Designing a minibinder against flagellar FliJ

The target is the flagellar FliJ protein from Puniceibacterium, or possibly one domain of it.

Target sequence: MSTEFDDIREITAIMEERALAKHRDVLAQEAAVNREIVEIEKLRYQTLRQDDGAQARRMLGADGLWQGWLAQRRMHLNQDLAMLRVRKADSLHAAQTAFARHQVTTNLASDARAEQHQRRISQSERRLEEGFHADPDGWDSV

Starting binder: SSELLSTRQLKILREFLVKILQERAGMSEEEAREVVERIAETLERRGEATQDPLFSAVAEVVERRRRQ

The two are predicted to dock like this:
Amino acid sequence: MSTEFDDIREITAIMEERALAKHRDVLAQEAAVNREIVEIEKLRYQTLRQDDGAQARRMLGADGLWQGWLAQRRMHLNQDLAMLRVRKADSLHAAQTAFARHQVTTNLASDARAEQHQRRISQSERRLEEGFHADPDGWDSV
Amino acid sequence: SSELLSTRQLKILREFLVKILQERAGMSEEEAREVVERIAETLERRGEATQDPLFSAVAEVVERRRRQ
Repeated sequence: MSTEFDDIREITAIMEERALAKHRDVLAQEAAVNREIVEIEKLRYQTLRQDDGAQARRMLGADGLWQGWLAQRRMHLNQDLAMLRVRKADSLHAAQTAFARHQVTTNLASDARAEQHQRRISQSERRLEEGFHADPDGWDSV
Repeated sequence: SSELLSTRQLKILREFLVKILQERAGMSEEEAREVVERIAETLERRGEATQDPLFSAVAEVVERRRRQ
């Protein structure tokens, strides 16, 4: 029935919206991790090029430790990025599936409305023909 | 040169300096965080939050603690 298809269409629309929202969230998390990696690489490059703070780092015995600290954080972020890329593929697939399901229910609802409309037209034509073929001889019996 | 650390870069350096104070000055994590925060805030207010002043200030704290 057309009411059932309209309800199912609405449900699949909500599910598509949720899947797209999840995918956008994963994309945002990936972008944030990438930005953090860029900041760490800028800091490492700045440290290597300009020797800024090198004397104090040597006094602390911390020069190698600082470089190792930055490398460890980048490595951890790269692991996070790899996990996010797996999640991104999964969320994309879920969004594509939800889109396809919504499209199917949209087509079903549209087809059902078109068939219902055609039945109403055909029924109206039969009622006109039936009334015409009825023998309304009331004029002559006056 | 005015290579002020970004907020993110300063956070990274602060976390490292907390660990240095714990390992080299024997501070608790809480005490080390308070010291690093005070140093960073002072240098930010002065427009001097670059790597060298932060490392230098921490080096002075470590030396003072080792003499006591």

Every structure here is computed, and every verdict on binding comes from a prediction about the interface, not a measurement.

1. We begin with Q51P+F55M, which underperforms the starting design in silico by a wide margin. In the binder's third helix, Gln51 hydrogen-bonds to the target's Gln46, Thr47 and Arg57, while Phe55 rests against target Arg57 and Trp66. The variant cannot be docked with confidence. Proline may disturb the helix, and methionine lacks a flat aromatic face, but we cannot separate the two effects. The starting design remains the incumbent, our best so far.

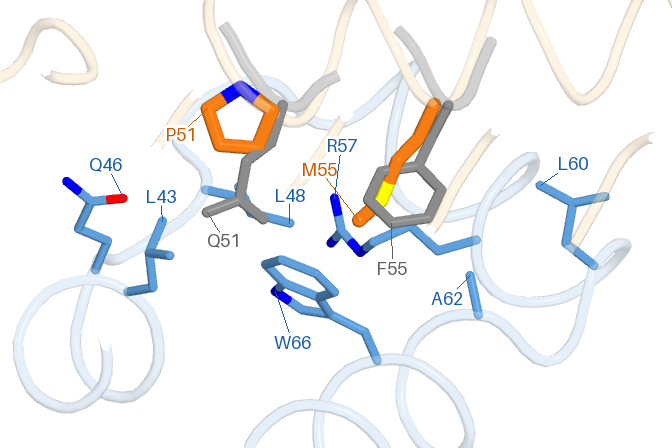
F55M and Q51P near target Gln46, Arg57 and Trp66, with old side chains in gray, new ones in orange and target residues in blue. These views use one predicted model apiece and draw its polar contacts as dashes; only those that persist from model to model count as bonds in the text.

2. Next comes E23L+Q51V, and it outperforms the incumbent in silico. Binder Glu23 has no stable partner, and leucine there just grazes target Leu65. Val51 gives up the glutamine's hydrogen bonds for light contact with target Leu43, Gln46 and Thr47, so those bonds are evidently dispensable. Elsewhere, the backbone of binder Ile12 gains a hydrogen bond to target Trp69, and binder Glu63 meets target Met59. Nonpolar side chains may suit these partly greasy surroundings better, and we carry both mutations forward.

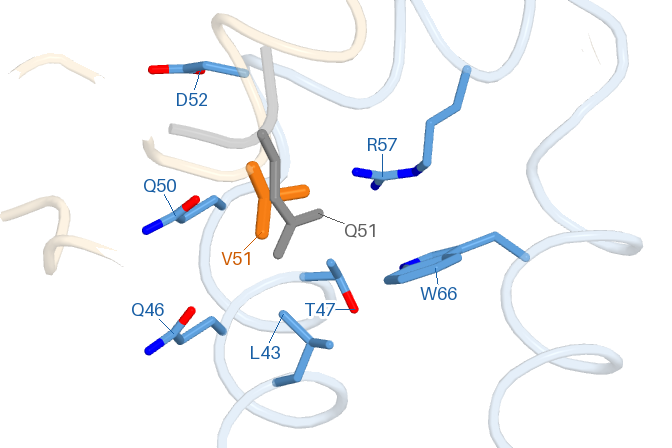
Q51V beside target Leu43, Gln46, Thr47 and Arg57.

3. With S2I+S6E+I12D+F55L, the design underperforms badly in silico. In the incumbent, binder Ser2 brushes target Gln50, Ser6 hydrogen-bonds to target Glu39, and both Ile12 and Phe55 lie against target Trp66. No reliable complex emerges for the variant. There are several suspects: a glutamate facing a glutamate, a charged aspartate on a hydrophobic surface, and the loss of the ring at position 55.

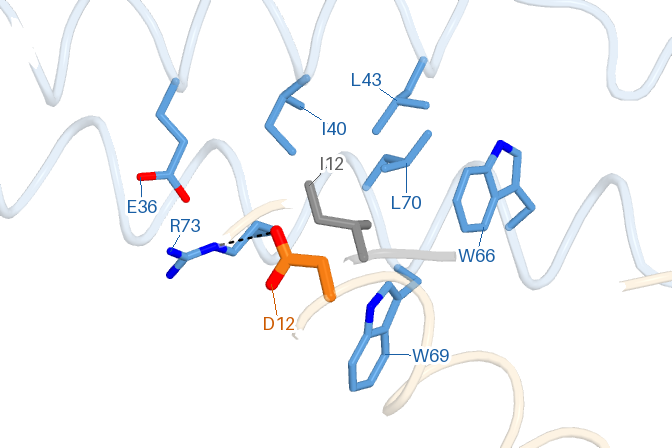
I12D among target Ile40, Leu43, Trp66, Trp69 and Arg73.

4. The variant Q9G+V51M+P53K+R67A outperforms the incumbent in silico. Glycine at binder position 9 forfeits a hydrogen bond to the backbone of target Glu39 and keeps only faint contact there. Met51, longer and more flexible than valine, settles properly against target Leu43 and Thr47. Binder positions 53 and 67 have no consistent target contact before or after. Meanwhile, binder Glu15 forms a salt bridge with target Arg73 and binder Val58 reaches target Leu60, although binder Asp52 loses its salt bridge to target Arg57. Methionine's reach is a plausible contributor, but all four mutations go forward together.

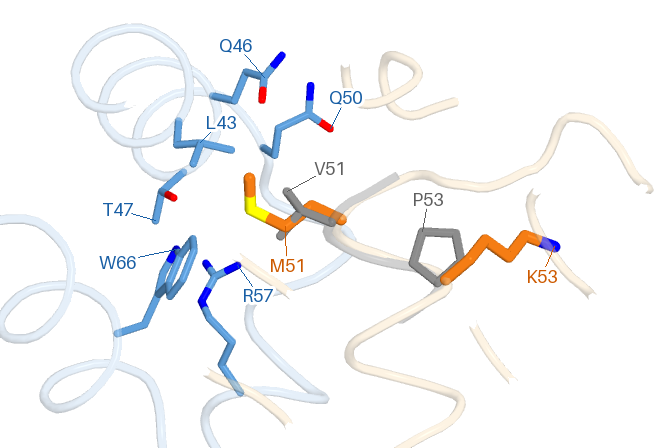
V51M and P53K, with target Leu43, Gln46, Thr47 and Trp66.

5. Now take K11E+S56V, which outperforms in silico and becomes the incumbent. Binder position 11 holds no lasting contact with either charge. Binder Ser56 only skims target Ala56, whereas valine sits against target Asp52. Binder Met51 shifts from target Thr47 to Trp66, and binder Ala59 picks up target Ala56. The third helix may be better seated, even though binder Asp52 now lies near the like charge of target Asp51.

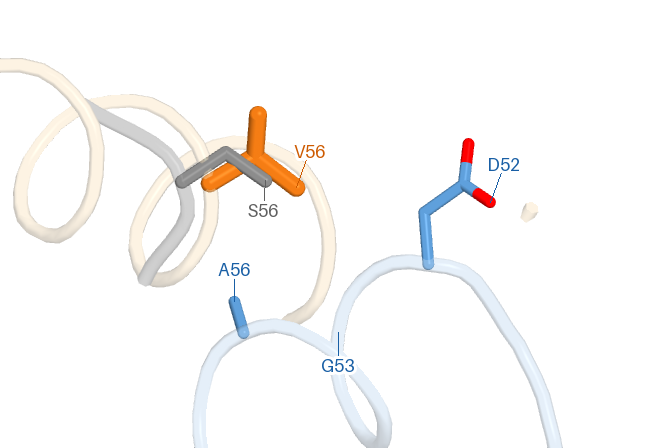
S56V next to target Asp52, Gly53 and Ala56.

6. For S6R+G9Y, the verdict is that it underperforms heavily in silico. Ser6, in the binder's opening loop, loses its hydrogen bond to target Glu39, and arginine finds no regular partner despite its complementary charge. Binder Tyr9 does contact target Leu43 and hydrogen-bond to Gln46. However, binder Met51 loses Leu43, and binder Ile12 loses target Ile40. The new ring may be crowding out more useful packing.

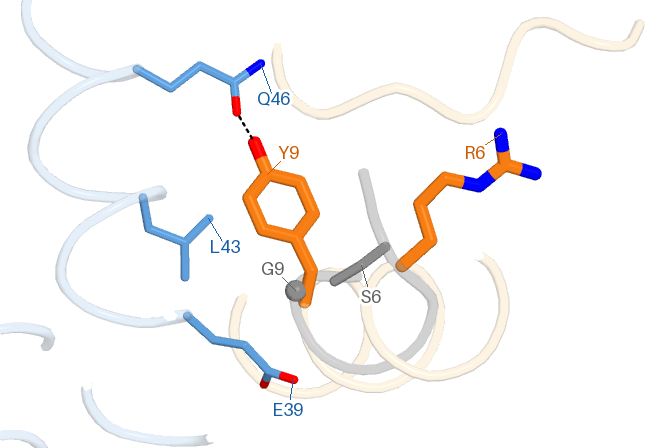
G9Y and S6R facing target Glu39, Leu43 and Gln46.

7. The pair E15I+R24T runs about level with the incumbent in silico. In the binder's first helix, Ile15 leans on target Trp69, which the glutamate hardly reaches, while binder Lys19 loses that tryptophan. Thr24 gives up the arginine's hydrogen bonds to the backbone of target Leu60 and Gly61. Either gains offset losses or neither mutation matters much. We keep the incumbent.

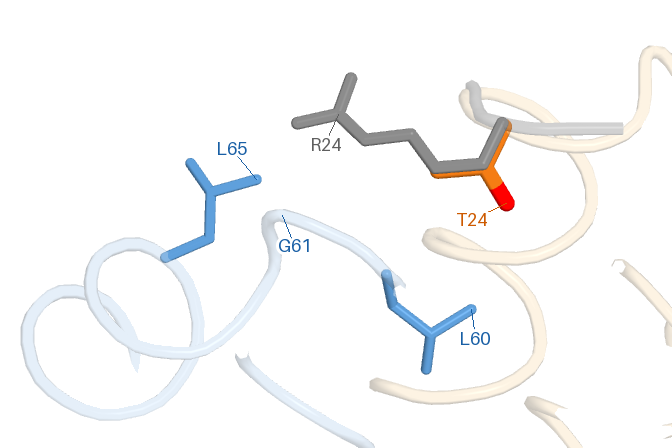
R24T near target Leu60, Gly61 and Leu65.

8. S6R+F16L underperforms severely in silico. Binder Phe16 normally nestles among target Ala62, Leu65, Trp66 and Trp69, and binder Ser6 bonds to target Glu39. With both replaced, the placement of the binder becomes uncertain. Leucine may be too small for that aromatic patch, but S6R also appears in variant 6, so the blame may be shared.

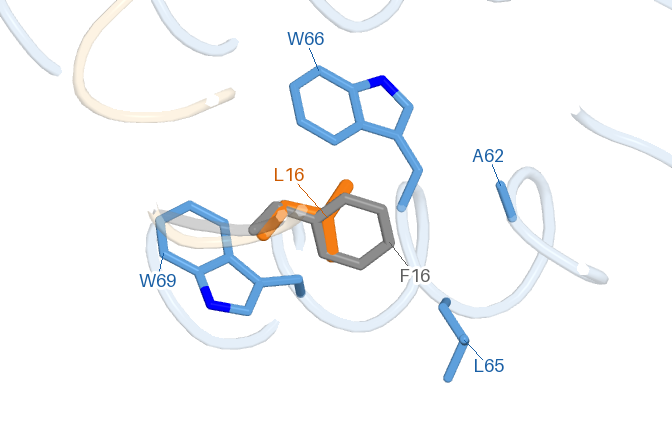
F16L among target Ala62, Leu65, Trp66 and Trp69.

9. When we combine R8H+E15I+I20T+R66K, the result underperforms in silico. Binder His8 keeps target Glu39 but loses the arginine's salt bridge to Glu36. Binder Thr20 still touches target Leu60 but no longer Ala62, and binder Lys66 drops a marginal contact with target Met59. Binder Ile15 again meets target Trp69 as binder Lys19 leaves it. Since E15I also features in the level variant 7, the lost salt bridge and the smaller, more polar residue at position 20 are likelier causes.

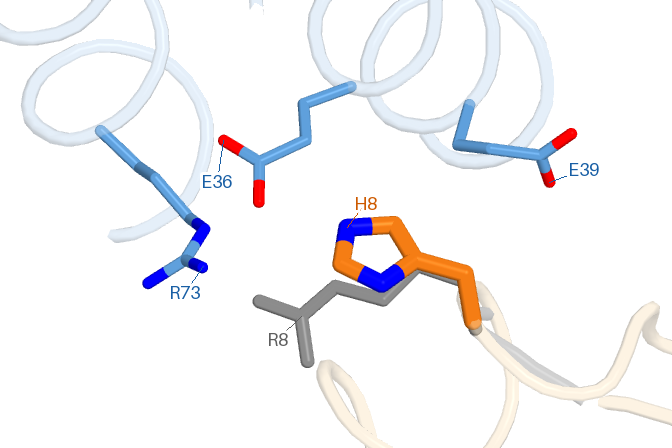
R8H beside target Glu36, Glu39 and Arg73.

10. Our next variant, F16Y+D52G, underperforms the incumbent in silico. Binder Tyr16 keeps the phenylalanine's neighbors and adds a hydrogen bond to the backbone of target Trp66, while glycine at binder position 52 removes the like charge near target Asp51. Both sound helpful. Yet binder Ile20 loses target Ala62, binder Arg24 loses target Gly61, and binder Val56 loses target Asp52. The hydroxyl may displace the binder, or glycine may loosen the third helix.

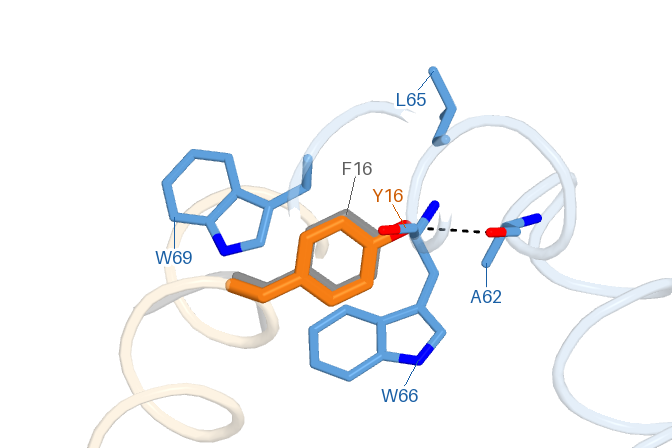
F16Y surrounded by target Ala62, Leu65, Trp66 and Trp69.

11. In silico, S1Y+F55V underperforms by a large margin. Binder Tyr1 trades a backbone hydrogen bond to target Arg49 for packing against Arg49 and Asp51. Binder Val55 touches target Ala56 and Arg57 but falls short of Trp66. Together with variants 1 and 3, this suggests that position 55 needs the size and shape of its ring.

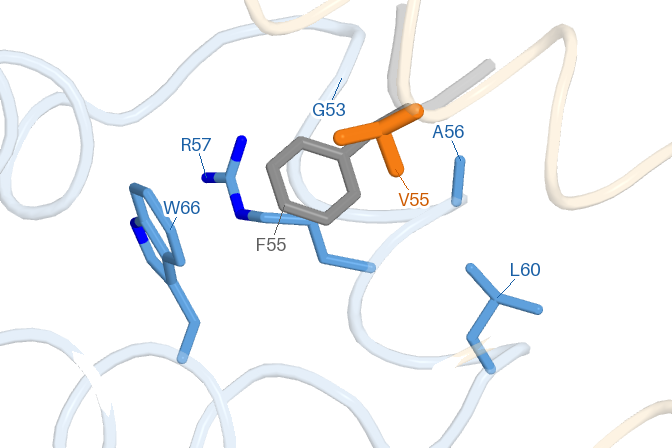
F55V near target Ala56, Arg57, Leu60 and Trp66.

12. Turning to F16W+M51F, we find that it greatly underperforms in silico. Binder Trp16 contacts the same target residues as phenylalanine, and binder Phe51 keeps target Gln46 and Trp66 but loses Leu43. Binder Ile20, Val56 and Ala59 each shed a contact too. The bulkier side chains may be propping the two surfaces apart.

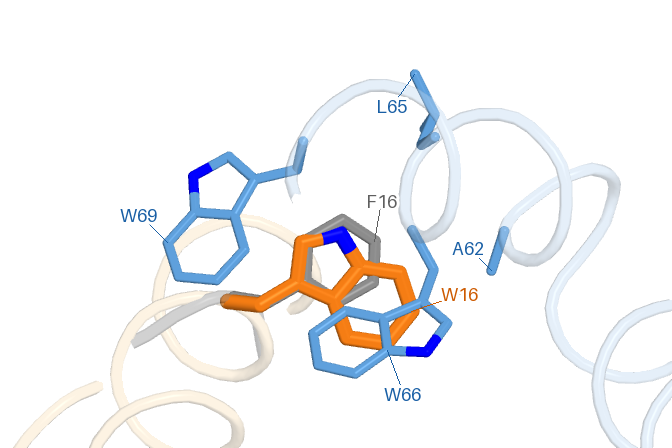
F16W against target Ala62, Leu65, Trp66 and Trp69.

13. The combination I12L+F16L+M51A+V56T underperforms drastically in silico. In the incumbent, binder Ile12 covers target Ile40, Leu43 and Arg73, binder Phe16 and Met51 flank target Trp66, and binder Val56 meets target Asp52. The variant yields no trustworthy arrangement to inspect. Reshaping or trimming all these side chains at once probably removes too much of the hydrophobic fit.

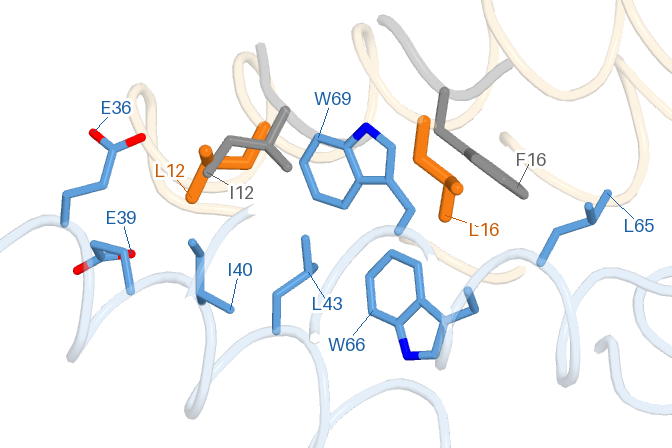
I12L and F16L, with target Ile40, Leu43, Trp66 and Trp69.

14. Here is E15R+F16Y+R24E+A59S, which strongly underperforms in silico. Binder Arg15 makes a salt bridge with target Glu36 but approaches the positive charge of target Arg73. Binder Tyr16 again bonds to the backbone of target Trp66, this time losing Ala62. Binder Glu24 cannot donate the arginine's hydrogen bonds, and binder Ser59 keeps target Leu60 but not Ala56. Binder Ile12 and Ile20 also lose packing, so the new polar contacts seem to be poor compensation.

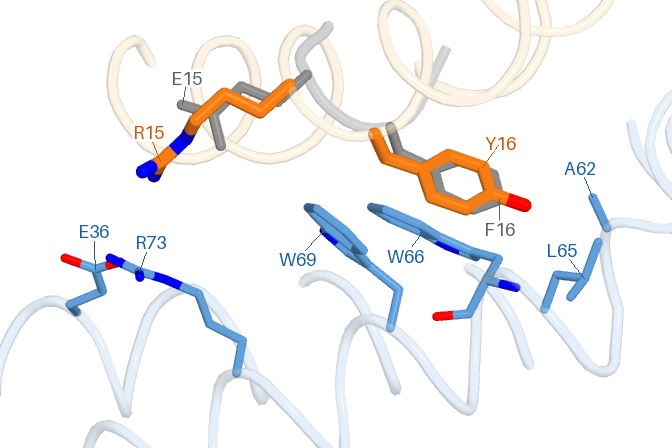
F16Y and E15R near target Glu36, Trp66, Trp69 and Arg73.

15. With L5Y+K19S, the design underperforms sharply in silico. Binder Tyr5 lies against target Gln46, which the leucine only brushes. Binder Ser19 cannot reach target Trp69 as the long lysine does, and binder Ile20 loses target Ala62. Variant 7 loses the same lysine contact without penalty, though there binder Ile15 and Ile12 cover the tryptophan. Leaving it less covered may matter, but the contacts do not fully explain so large a drop.

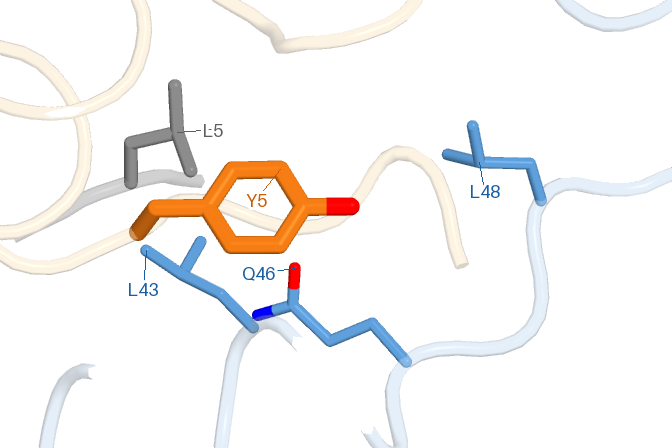
L5Y beside target Leu43, Gln46 and Leu48.

16. E3L+R24F underperforms the incumbent in silico, and by a long way. Binder position 3 scarcely touches target Gln46 with either side chain. Binder Phe24 exchanges the hydrogen bonds to target Leu60 and Gly61 for contact with Leu65. Binder Phe16 then loses target Ala62, and binder Ile20 loses both Leu60 and Ala62. Because threonine is tolerated in variant 7, the trouble may be the ring disturbing its neighbors, more than the missing bonds.

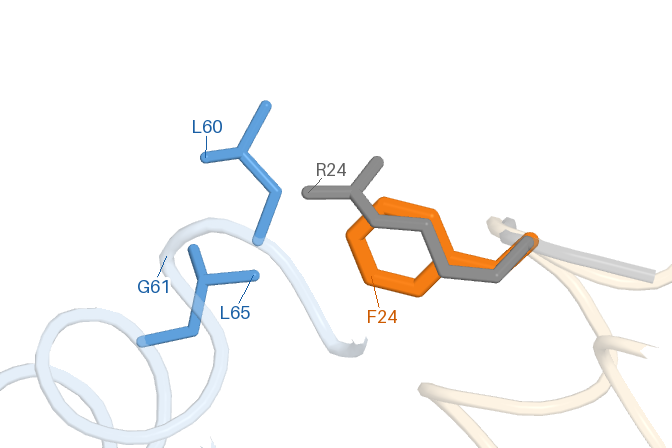
R24F near target Leu60, Gly61 and Leu65.

17. We then try F16L+R24A, which falls far behind, underperforming in silico. Binder Leu16 retains target Trp66 and Trp69 but does not reach Ala62 or Leu65. Binder Ala24 has no side-chain hydrogen bonds and only grazes target Leu60. Both mutations weaken the contact around the target's Gly61 loop, which plausibly accounts for the result.

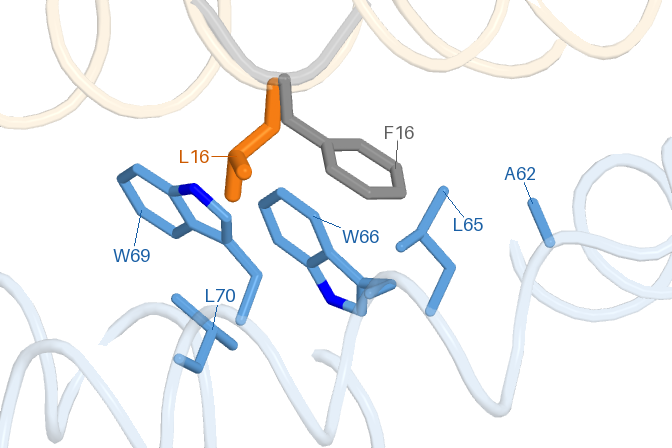
F16L with target Ala62, Leu65, Trp66, Trp69 and Leu70.

18. The variant F16L+V56K underperforms steeply in silico. Binder Leu16 again misses target Ala62 and Leu65. Binder Lys56 lies against target Asp52, as valine does, with no salt bridge evident. A few contacts appear elsewhere, including binder Leu23 on target Leu65, while binder Ile12 loses target Arg73. F16L is never tested alone, but its poor showing with different companions points to the missing ring.

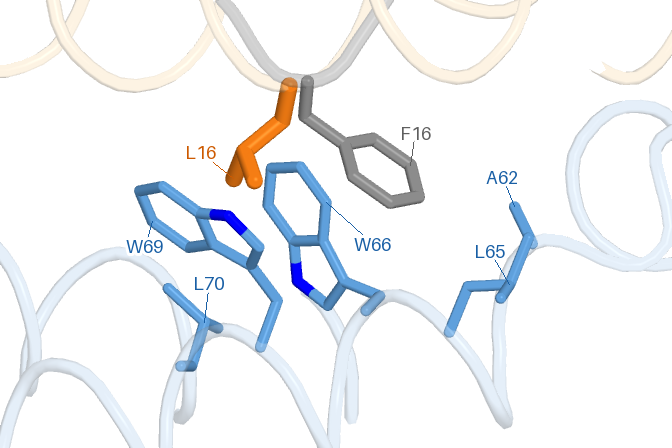
F16L facing target Ala62, Leu65, Trp66 and Trp69.

The best design overall is variant 5, which carries Q9G+K11E+E23L+Q51M+P53K+S56V+R67A relative to the start. It far outperforms the starting design in silico, and its interface is predicted with confidence.

Final binder: SSELLSTRGLEILREFLVKILQLRAGMSEEEAREVVERIAETLERRGEATMDKLFVAVAEVVERRRAQ

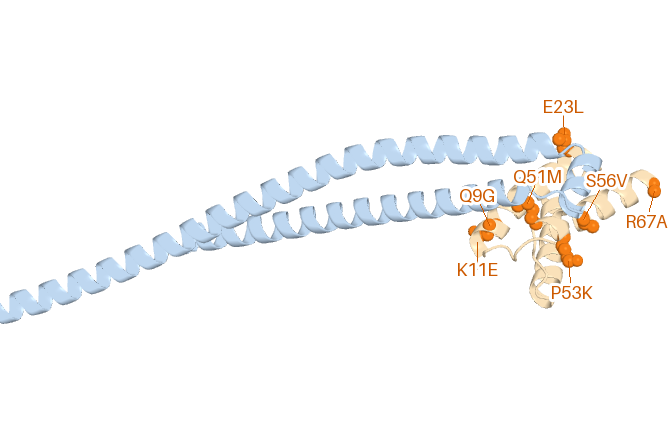
The whole final complex, with the target in pale blue, the binder in pale orange and side chains that differ from the start as orange spheres.

So what does FliJ want from a binder? The predictions favor a closely fitted hydrophobic face around the target's Trp66, extending to Leu43, Leu60 and Trp69. On the binder's first helix, that means Phe16 at the center, with aliphatic side chains at Ile12, Leu13 and Ile20. On the third helix, it means an aromatic Phe55 against target Arg57 and Trp66, a flexible nonpolar Met51, and compact Val56, Ala59 and Val62.

Around the edge, the favored design keeps binder Ser6 bonded to target Glu39, binder Arg8 paired with target Glu36, and binder Lys19 over target Trp69. Binder Arg24 bonds to the backbone of target Leu60 and Gly61, though threonine can stand in when accompanied by Ile15.

The predictions disfavor variants that swap either phenylalanine, put a charge at binder position 12, or add rings at positions 9, 24 or 51. These mutations always come with others, so treat each as a caution. Across the series, an extra hydrogen bond or salt bridge is not predicted to make up for disturbed packing.